Student: Which surface does this nanobody cover on its target, a type II toxin-antitoxin system RelE/ParE family toxin from Devosia sp.?
The target sequence is: MRLKLSPAAKEDIYKTHEFGALAFGTRQADLYVDHLMDTLARVEQFPEAARERDEVAPPIRLWPYASHSICYRIEGDIVWVVRILHHSMDWRTEV
The starting nanobody is: DVQLVESGGGLVQPGGSLRLSCAASESISDILSLAWYRQGPGEQRELVAVIYDFYPIRYADSVKGRFTISRDNAKNMVYLLMSNLRPEDTAVYYCNRDRGGPWGQGTQVTVSS

Folding the sequences together gives this model.
Amino acid sequence: MRLKLSPAAKEDIYKTHEFGALAFGTRQADLYVDHLMDTLARVEQFPEAARERDEVAPPIRLWPYASHSICYRIEGDIVWVVRILHHSMDWRTEV
Amino acid sequence: DVQLVESGGGLVQPGGSLRLSCAASESISDILSLAWYRQGPGEQRELVAVIYDFYPIRYADSVKGRFTISRDNAKNMVYLLMSNLRPEDTAVYYCNRDRGGPWGQGTQVTVSS
């Protein structure tokens, strides 16, 4: 399967870096995003490792990464990343 | 399955320049990230540069300002332009997708006076 990011998920990565840079400095923000990208590679390799959550329709999978969750669906042979959300947000209203 | 073949390595003097090429067997326009890695003698493979389709280019601190990664989606090519080369840049250089997958043969870069 091949992983693809929605426009909103791409923006979520930019905002994550921006917040991290302001709060913890650019070096820490760079590292956080680097490890986020590594985690996305693991999601692409093992997309069924996270269970489907049917609290929303269509169902979504949540892969935890540090203070964020990678919110994605498997659509055919594509792993479609919908959002990348901080744990303080209600993912049910954001996907 | 995408195959990536590295080329362009060689022997170069300190301060010299070299451009490495990475040819893909299929379209790279849908690949999230492509990267160059290197492995020196007795060392672990390290990330040199990564290029995304959506996010700013990242460089290892050791090569920042000297190396430039680029991609040409129309030709299915990734490049690494290396300038101001130093002996410590001597390594086998590898191209890979998504920080994983099978490694190619690599291309040897030797910086020696």
């Amino acid at each position: 399967m091949r992983l693809k990011l929605s426009p909103a998920a791409k923006e979520d990565i930019y905002k994550t870096h921006e917040f991290g840079a302001l709060a913890f400095g650019t070096r820490q923000a760079d590292l956080y995003v680097d490890h986020l990208m590594d985690t996305l590679a693991r999601v692409e390799q093992f997309p069924e490792a996270a269970r489907e959550r049917d609290e929303v329709a269509p169902p979504i999978r949540l892969w935890p990464y540090a203070s964020h969750s990678i919110c994605y669906r498997i659509e055919g042979d594509i792993v479609w990343v919908v959002r990348i959300l901080h744990h303080s947000m209600d993912w049910r209203t954001e996907v | 399955d995408v195959q990536l073949v590295e080329s362009g390595g060689g022997l170069v003097q300190p301060g010299g320049s070299l451009r490495l090429s990475c040819a893909a067997s299929e379209s790279i326009s849908d690949i999230l990230s492509l990267a160059w890695y290197r492995q020196g003698p007795g060392e672990q493979r390290e990330l040199v540069a990564v290029i995304y389709d959506f996010y700013p280019i990242r460089y290892a601190d050791s090569v920042k300002g000297r190396f430039t990664i680029s991609r040409d989606n129309a030709k299915n090519m990734v490049y690494l332009l290396m300038s101001n080369l130093r002996p410590e840049d001597t390594a086998v250089y590898y191209c890979n997708r998504d920080r994983g997958g099978p490694w190619g043969q690599g291309t040897q870069v030797t910086v020696s006076s």

Tutor: It covers a strand, R2 to L5, and a helical face where hydrophobic I13, Y14, V33 and M37 lie near acidic D34, D38 and E44. The binder's CDR1 meets the strand, CDR2 covers the hydrophobic patch, and arginines from CDR2 and CDR3 reach the acids. Numbering is sequential along each chain, with no antibody scheme. All structures and binding effects here come from computation, not measurement.

Student: Let's call the best design so far the template. What do the binder mutations Y55→T and R97→N do to it?

Tutor: They are predicted to diminish binding. In the template, Y55 lies against the target's I13, Y14, V33 and M37, and R97 forms a salt bridge with its E44. Threonine is much smaller and asparagine is uncharged, so either could be responsible, but the variant has no reliable pose to inspect.

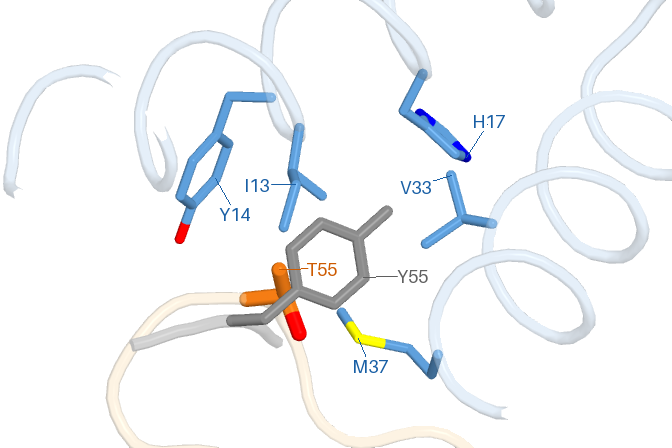
Y55→T overlaid on the template's pose near I13, Y14, V33 and M37, with the old side chain gray, the new one orange and target residues blue. In every panel, a dashed line is a polar contact in that particular model; some don't hold up in repeat predictions, and the text doesn't count them.

Student: What about I57→P in CDR2?

Tutor: That is expected to help, and it becomes the template. Neither residue touches the target steadily, but neighboring R58 gains a salt bridge to the target's D38, plus packing and a backbone hydrogen bond with D34. The binder's L32 loses the target's L5, and R99 its bridge to D34. Proline restricts the backbone, which may position R58 better.

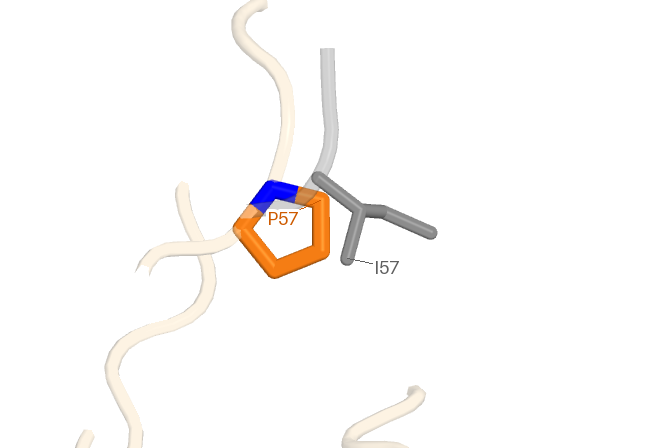
I57→P, with no target residue close enough to draw.

Student: How does F54→R with Y55→T fare?

Tutor: The predicted effect is strongly negative. The binder's F54 nestles among the target's L5, K10, I13 and M37, with a backbone hydrogen bond to Y14. No dependable pose emerges, but the pair removes two rings from a largely hydrophobic patch and probably brings a positive charge near K10.

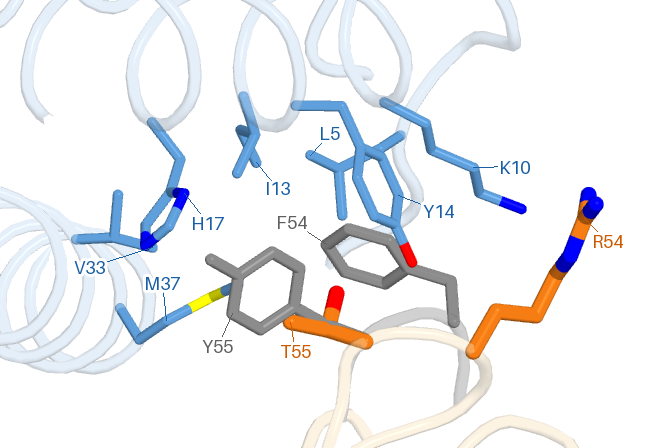
F54→R and Y55→T overlaid on the template's pose near the target's L5, K10, I13, Y14, V33 and M37.

Student: And R58→Y with R97→Y?

Tutor: That variant ranks far lower, and its placement is uncertain. In the template, these arginines pair with the target's D38 and E44, respectively. Tyrosine offers bulk but no positive charge, so losing the salt bridges is a plausible cause, though we cannot divide the blame.

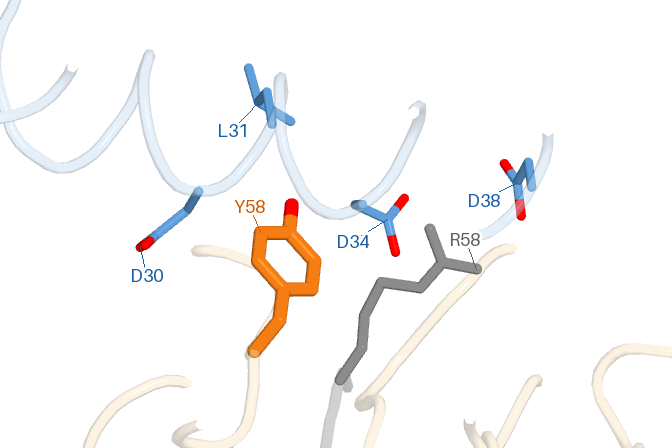
R58→Y near the target's D30, L31, D34 and D38.

Student: What happens with S29→A and P57→I?

Tutor: The result is predicted to bind more weakly. Neither position has a steady target contact, yet the binder's R58 loses its hydrogen bond to D34 and its bridge to D38, while the earlier L32 and R99 contacts return. This largely reverses the proline's changes, suggesting that its removal matters, although S29→A comes along too.

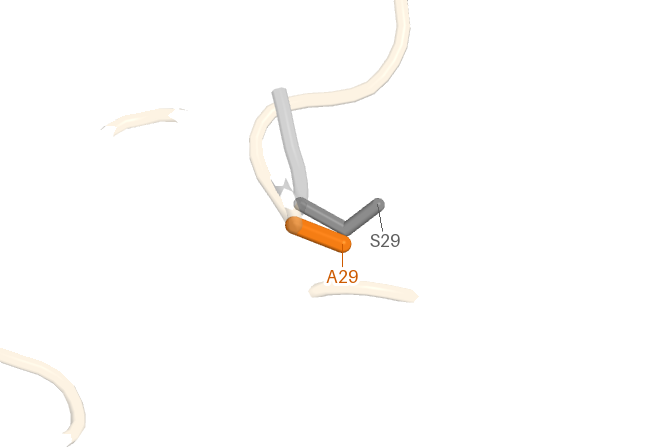
S29→A, with no target residue within drawing range.

Student: What does D53→V do alone?

Tutor: It is expected to hurt badly. Neither side chain touches the target consistently, so the contacts don't explain it. The aspartate might support the shape of CDR2, but that is conjecture.

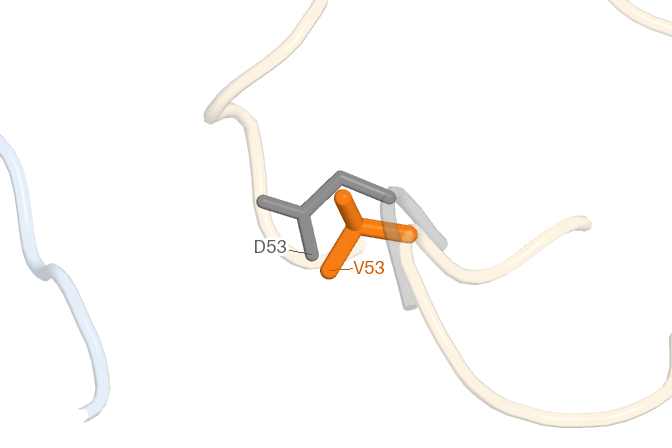
D53→V, with no target residue near enough to show.

Student: How about Y52→L with P56→L?

Tutor: Together they are predicted to diminish binding sharply. The binder's Y52 rests on the target's M37, and P56 on its Y14. Leucine is hydrophobic too, but may reproduce neither the flat ring nor proline's backbone constraint. With no trustworthy pose, the cause stays open.

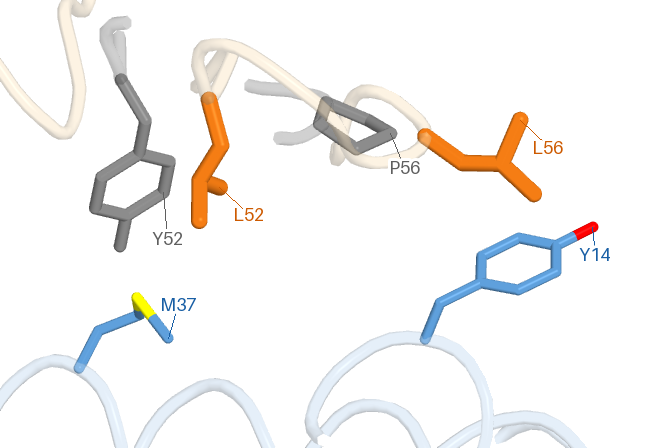
Y52→L and P56→L beside the target's Y14 and M37.

Student: What is the effect of I31→L and R99→F?

Tutor: They are predicted to boost binding, and both enter the template. The binder's L31 now leans on the target's R2, where isoleucine had no steady contact. R99 was only grazing the target's Q45, whereas F99 packs against both A41 and Q45. Better nonpolar packing at either site could explain the gain.

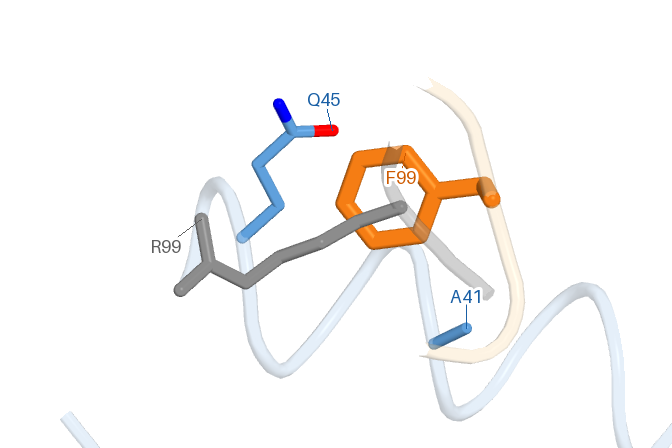
R99→F beside the target's A41 and Q45.

Student: What does the trial of Y52→W with G100→A show?

Tutor: A large negative predicted effect. Tryptophan still touches the target's M37, and position 100 has no steady contact either way. The binder's F99 loses Q45, and D98 moves away from the like-charged D38. These small changes don't readily explain the drop.

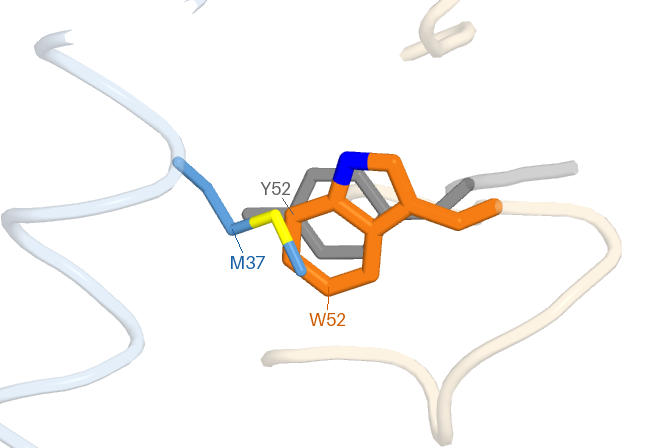
Y52→W next to the target's M37.

Student: And if Y52→W is paired with R58→K?

Tutor: That is predicted to bind much more weakly. W52 keeps its contact with M37. Lysine retains the bridge to the target's D34 but not to D38, perhaps because it lacks arginine's broad charged tip. In the binder's framework, D61 loses a bridge to the target's R27, and K64 moves away from that same arginine.

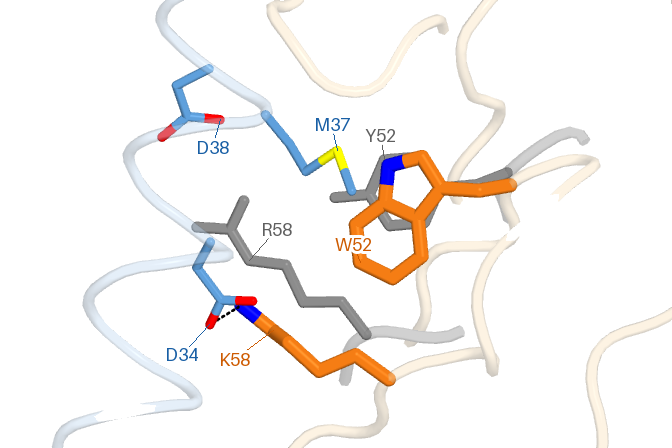
R58→K and Y52→W near the target's D34, M37 and D38.

Student: What about Y52→W by itself?

Tutor: It ranks far lower. Contact with the target's M37 persists, and only the like-charge pairing of the binder's K64 with R27 disappears, so the contacts offer no explanation. The larger ring may fit poorly, or tyrosine's hydroxyl may matter. This mutation could account for both preceding drops, leaving the cost of R58→K unknown.

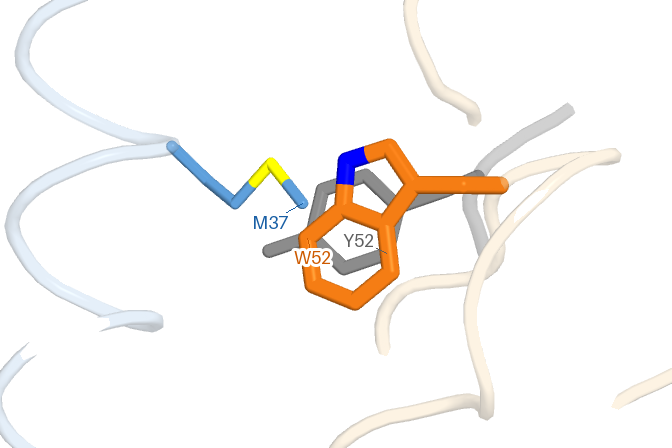
Y52→W alone, with the target's M37.

Student: How do L31→R and L32→N fare in CDR1?

Tutor: They are expected to hurt considerably. R31 puts a positive charge beside the target's R2. N32 trades leucine's packing on the target's L3 and L40 for a hydrogen bond to the L3 backbone and contact with L5. The pose shifts: the binder's D53 gains K10 and Y55 gains H17, but Y55 loses M37 and R58 its bridge to D38. The new polar contacts apparently fail to compensate.

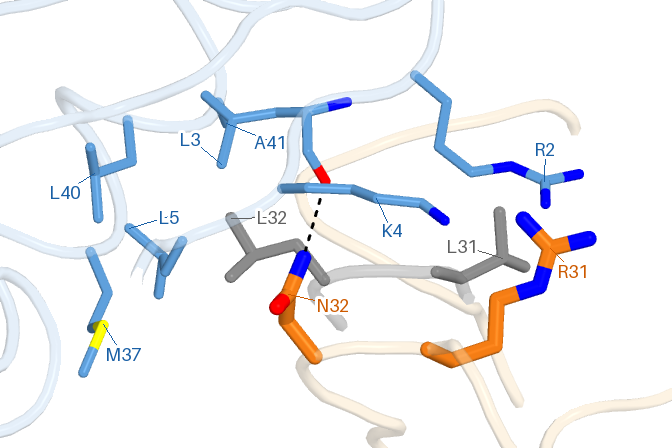
L31→R and L32→N near the target's R2, L3, L5 and L40.

Student: What does G100→A do on its own?

Tutor: It ranks about the same, so the template stays. Neither residue contacts the target steadily. The binder's F99 again loses Q45 and D98 leaves D38, so those changes probably did not cause the earlier drop with Y52→W.

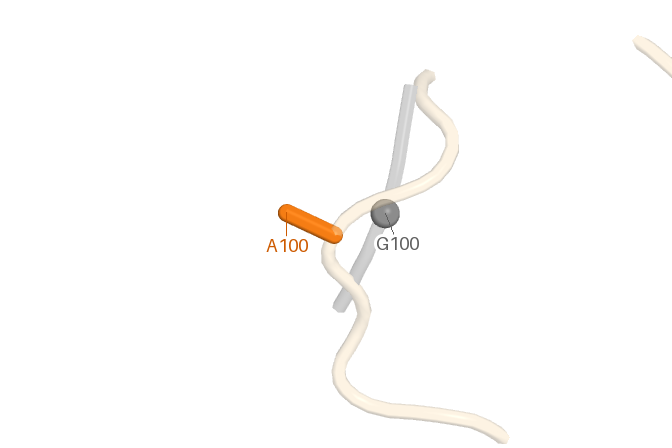
G100→A, with no target residue close enough to appear.

Student: What about the binder's D30→N with R97→G?

Tutor: The predicted effect is heavily negative, with no reliable pose. In the template, D30 bridges to the target's K4, and R97 to its E44, despite lying near the like-charged R2. Both charges vanish, and glycine may also loosen CDR3, so neither mutation can be singled out.

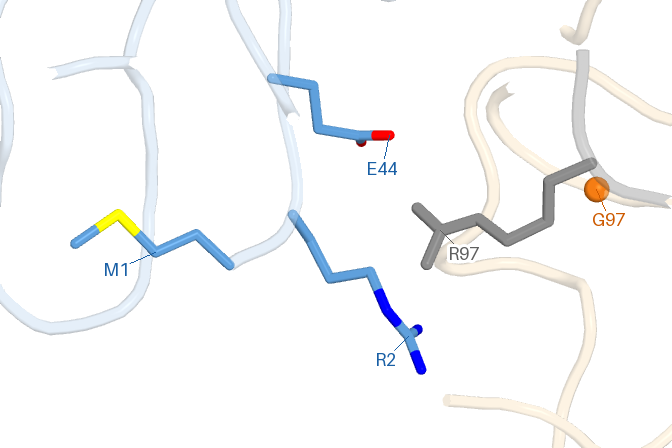
R97→G overlaid on the template's pose near the target's M1, R2 and E44.

Student: And L31→H with F99→I?

Tutor: This variant is predicted to bind more weakly. Histidine only brushes the target's R2, where leucine packed against it. Isoleucine still reaches A41 and Q45, though perhaps less snugly than a flat ring. Either could contribute.

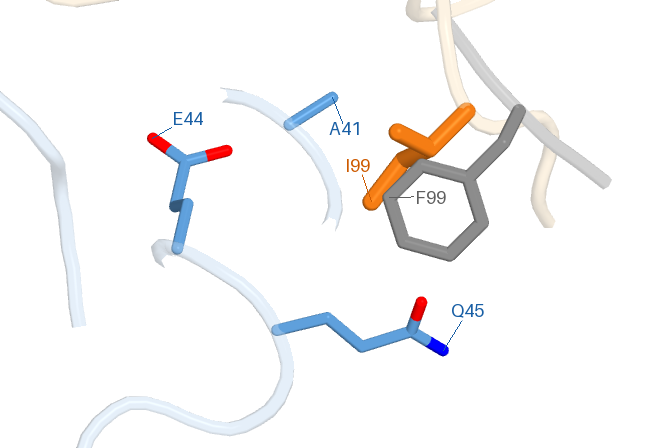
F99→I beside the target's A41, E44 and Q45.

Student: How does S29→A with D98→R turn out?

Tutor: It ranks higher, and both mutations are kept. The binder's D98 sat near the target's D38, acid against acid; R98 forms a salt bridge there and still touches A41. The binder's L32 gains A41 and R97 moves away from R2, while Y55 loses M37 and F99 loses Q45. Position 29 has no steady contact, so charge reversal is the likelier cause, though it is not isolated.

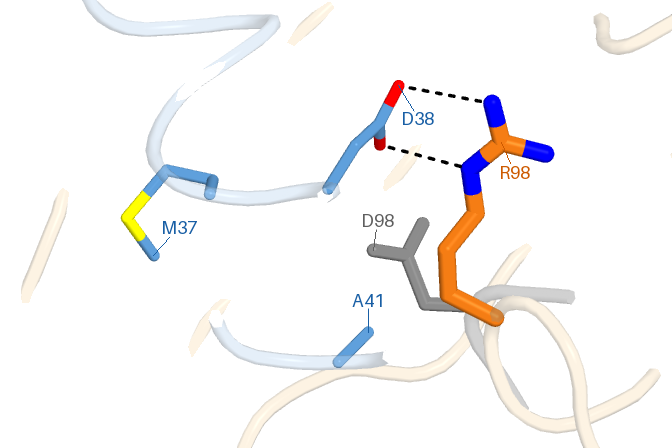
D98→R near the target's M37, D38 and A41.

Student: Which design is best overall?

Tutor: That one, carrying S29→A, I31→L, I57→P, D98→R and R99→F. It ranks far higher than the start, and its interface is predicted with confidence.
Its sequence is: DVQLVESGGGLVQPGGSLRLSCAASESIADLLSLAWYRQGPGEQRELVAVIYDFYPPRYADSVKGRFTISRDNAKNMVYLLMSNLRPEDTAVYYCNRRFGGPWGQGTQVTVSS

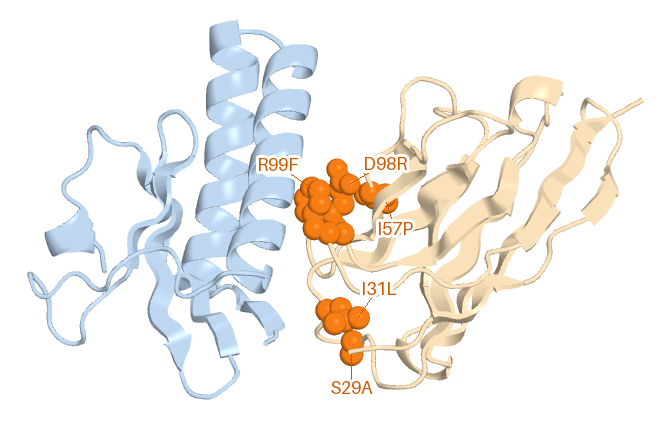
The final complex, with the target pale blue, the binder pale orange and side chains that differ from the start as orange spheres.

Student: So what does this target want from a binder?

Tutor: The predictions favor a hydrophobic center flanked by matched charges. The binder's Y52, F54, Y55 and P56 cover the target's L5, K10, I13, Y14, V33 and M37 with rings. Leucines at 31 and 32 pack on the target's R2, L3, L40 and A41, and F99 lies against its D38, A41 and R42. Arginines at 58, 97 and 98 meet the acids D34, D38 and E44, while the binder's E26, D30 and D61 pair with R2, K4 and R27. Proline at 57 and aspartate at 53 are favored even without steady contacts.

The predictions argue against tryptophan at 52 and valine at 53, each tested alone. Less directly, since the evidence comes from paired mutations, they disfavor replacing the CDR2 rings, making the CDR1 leucines polar, removing salt bridges, and placing like charges beside the target's R2 or D38.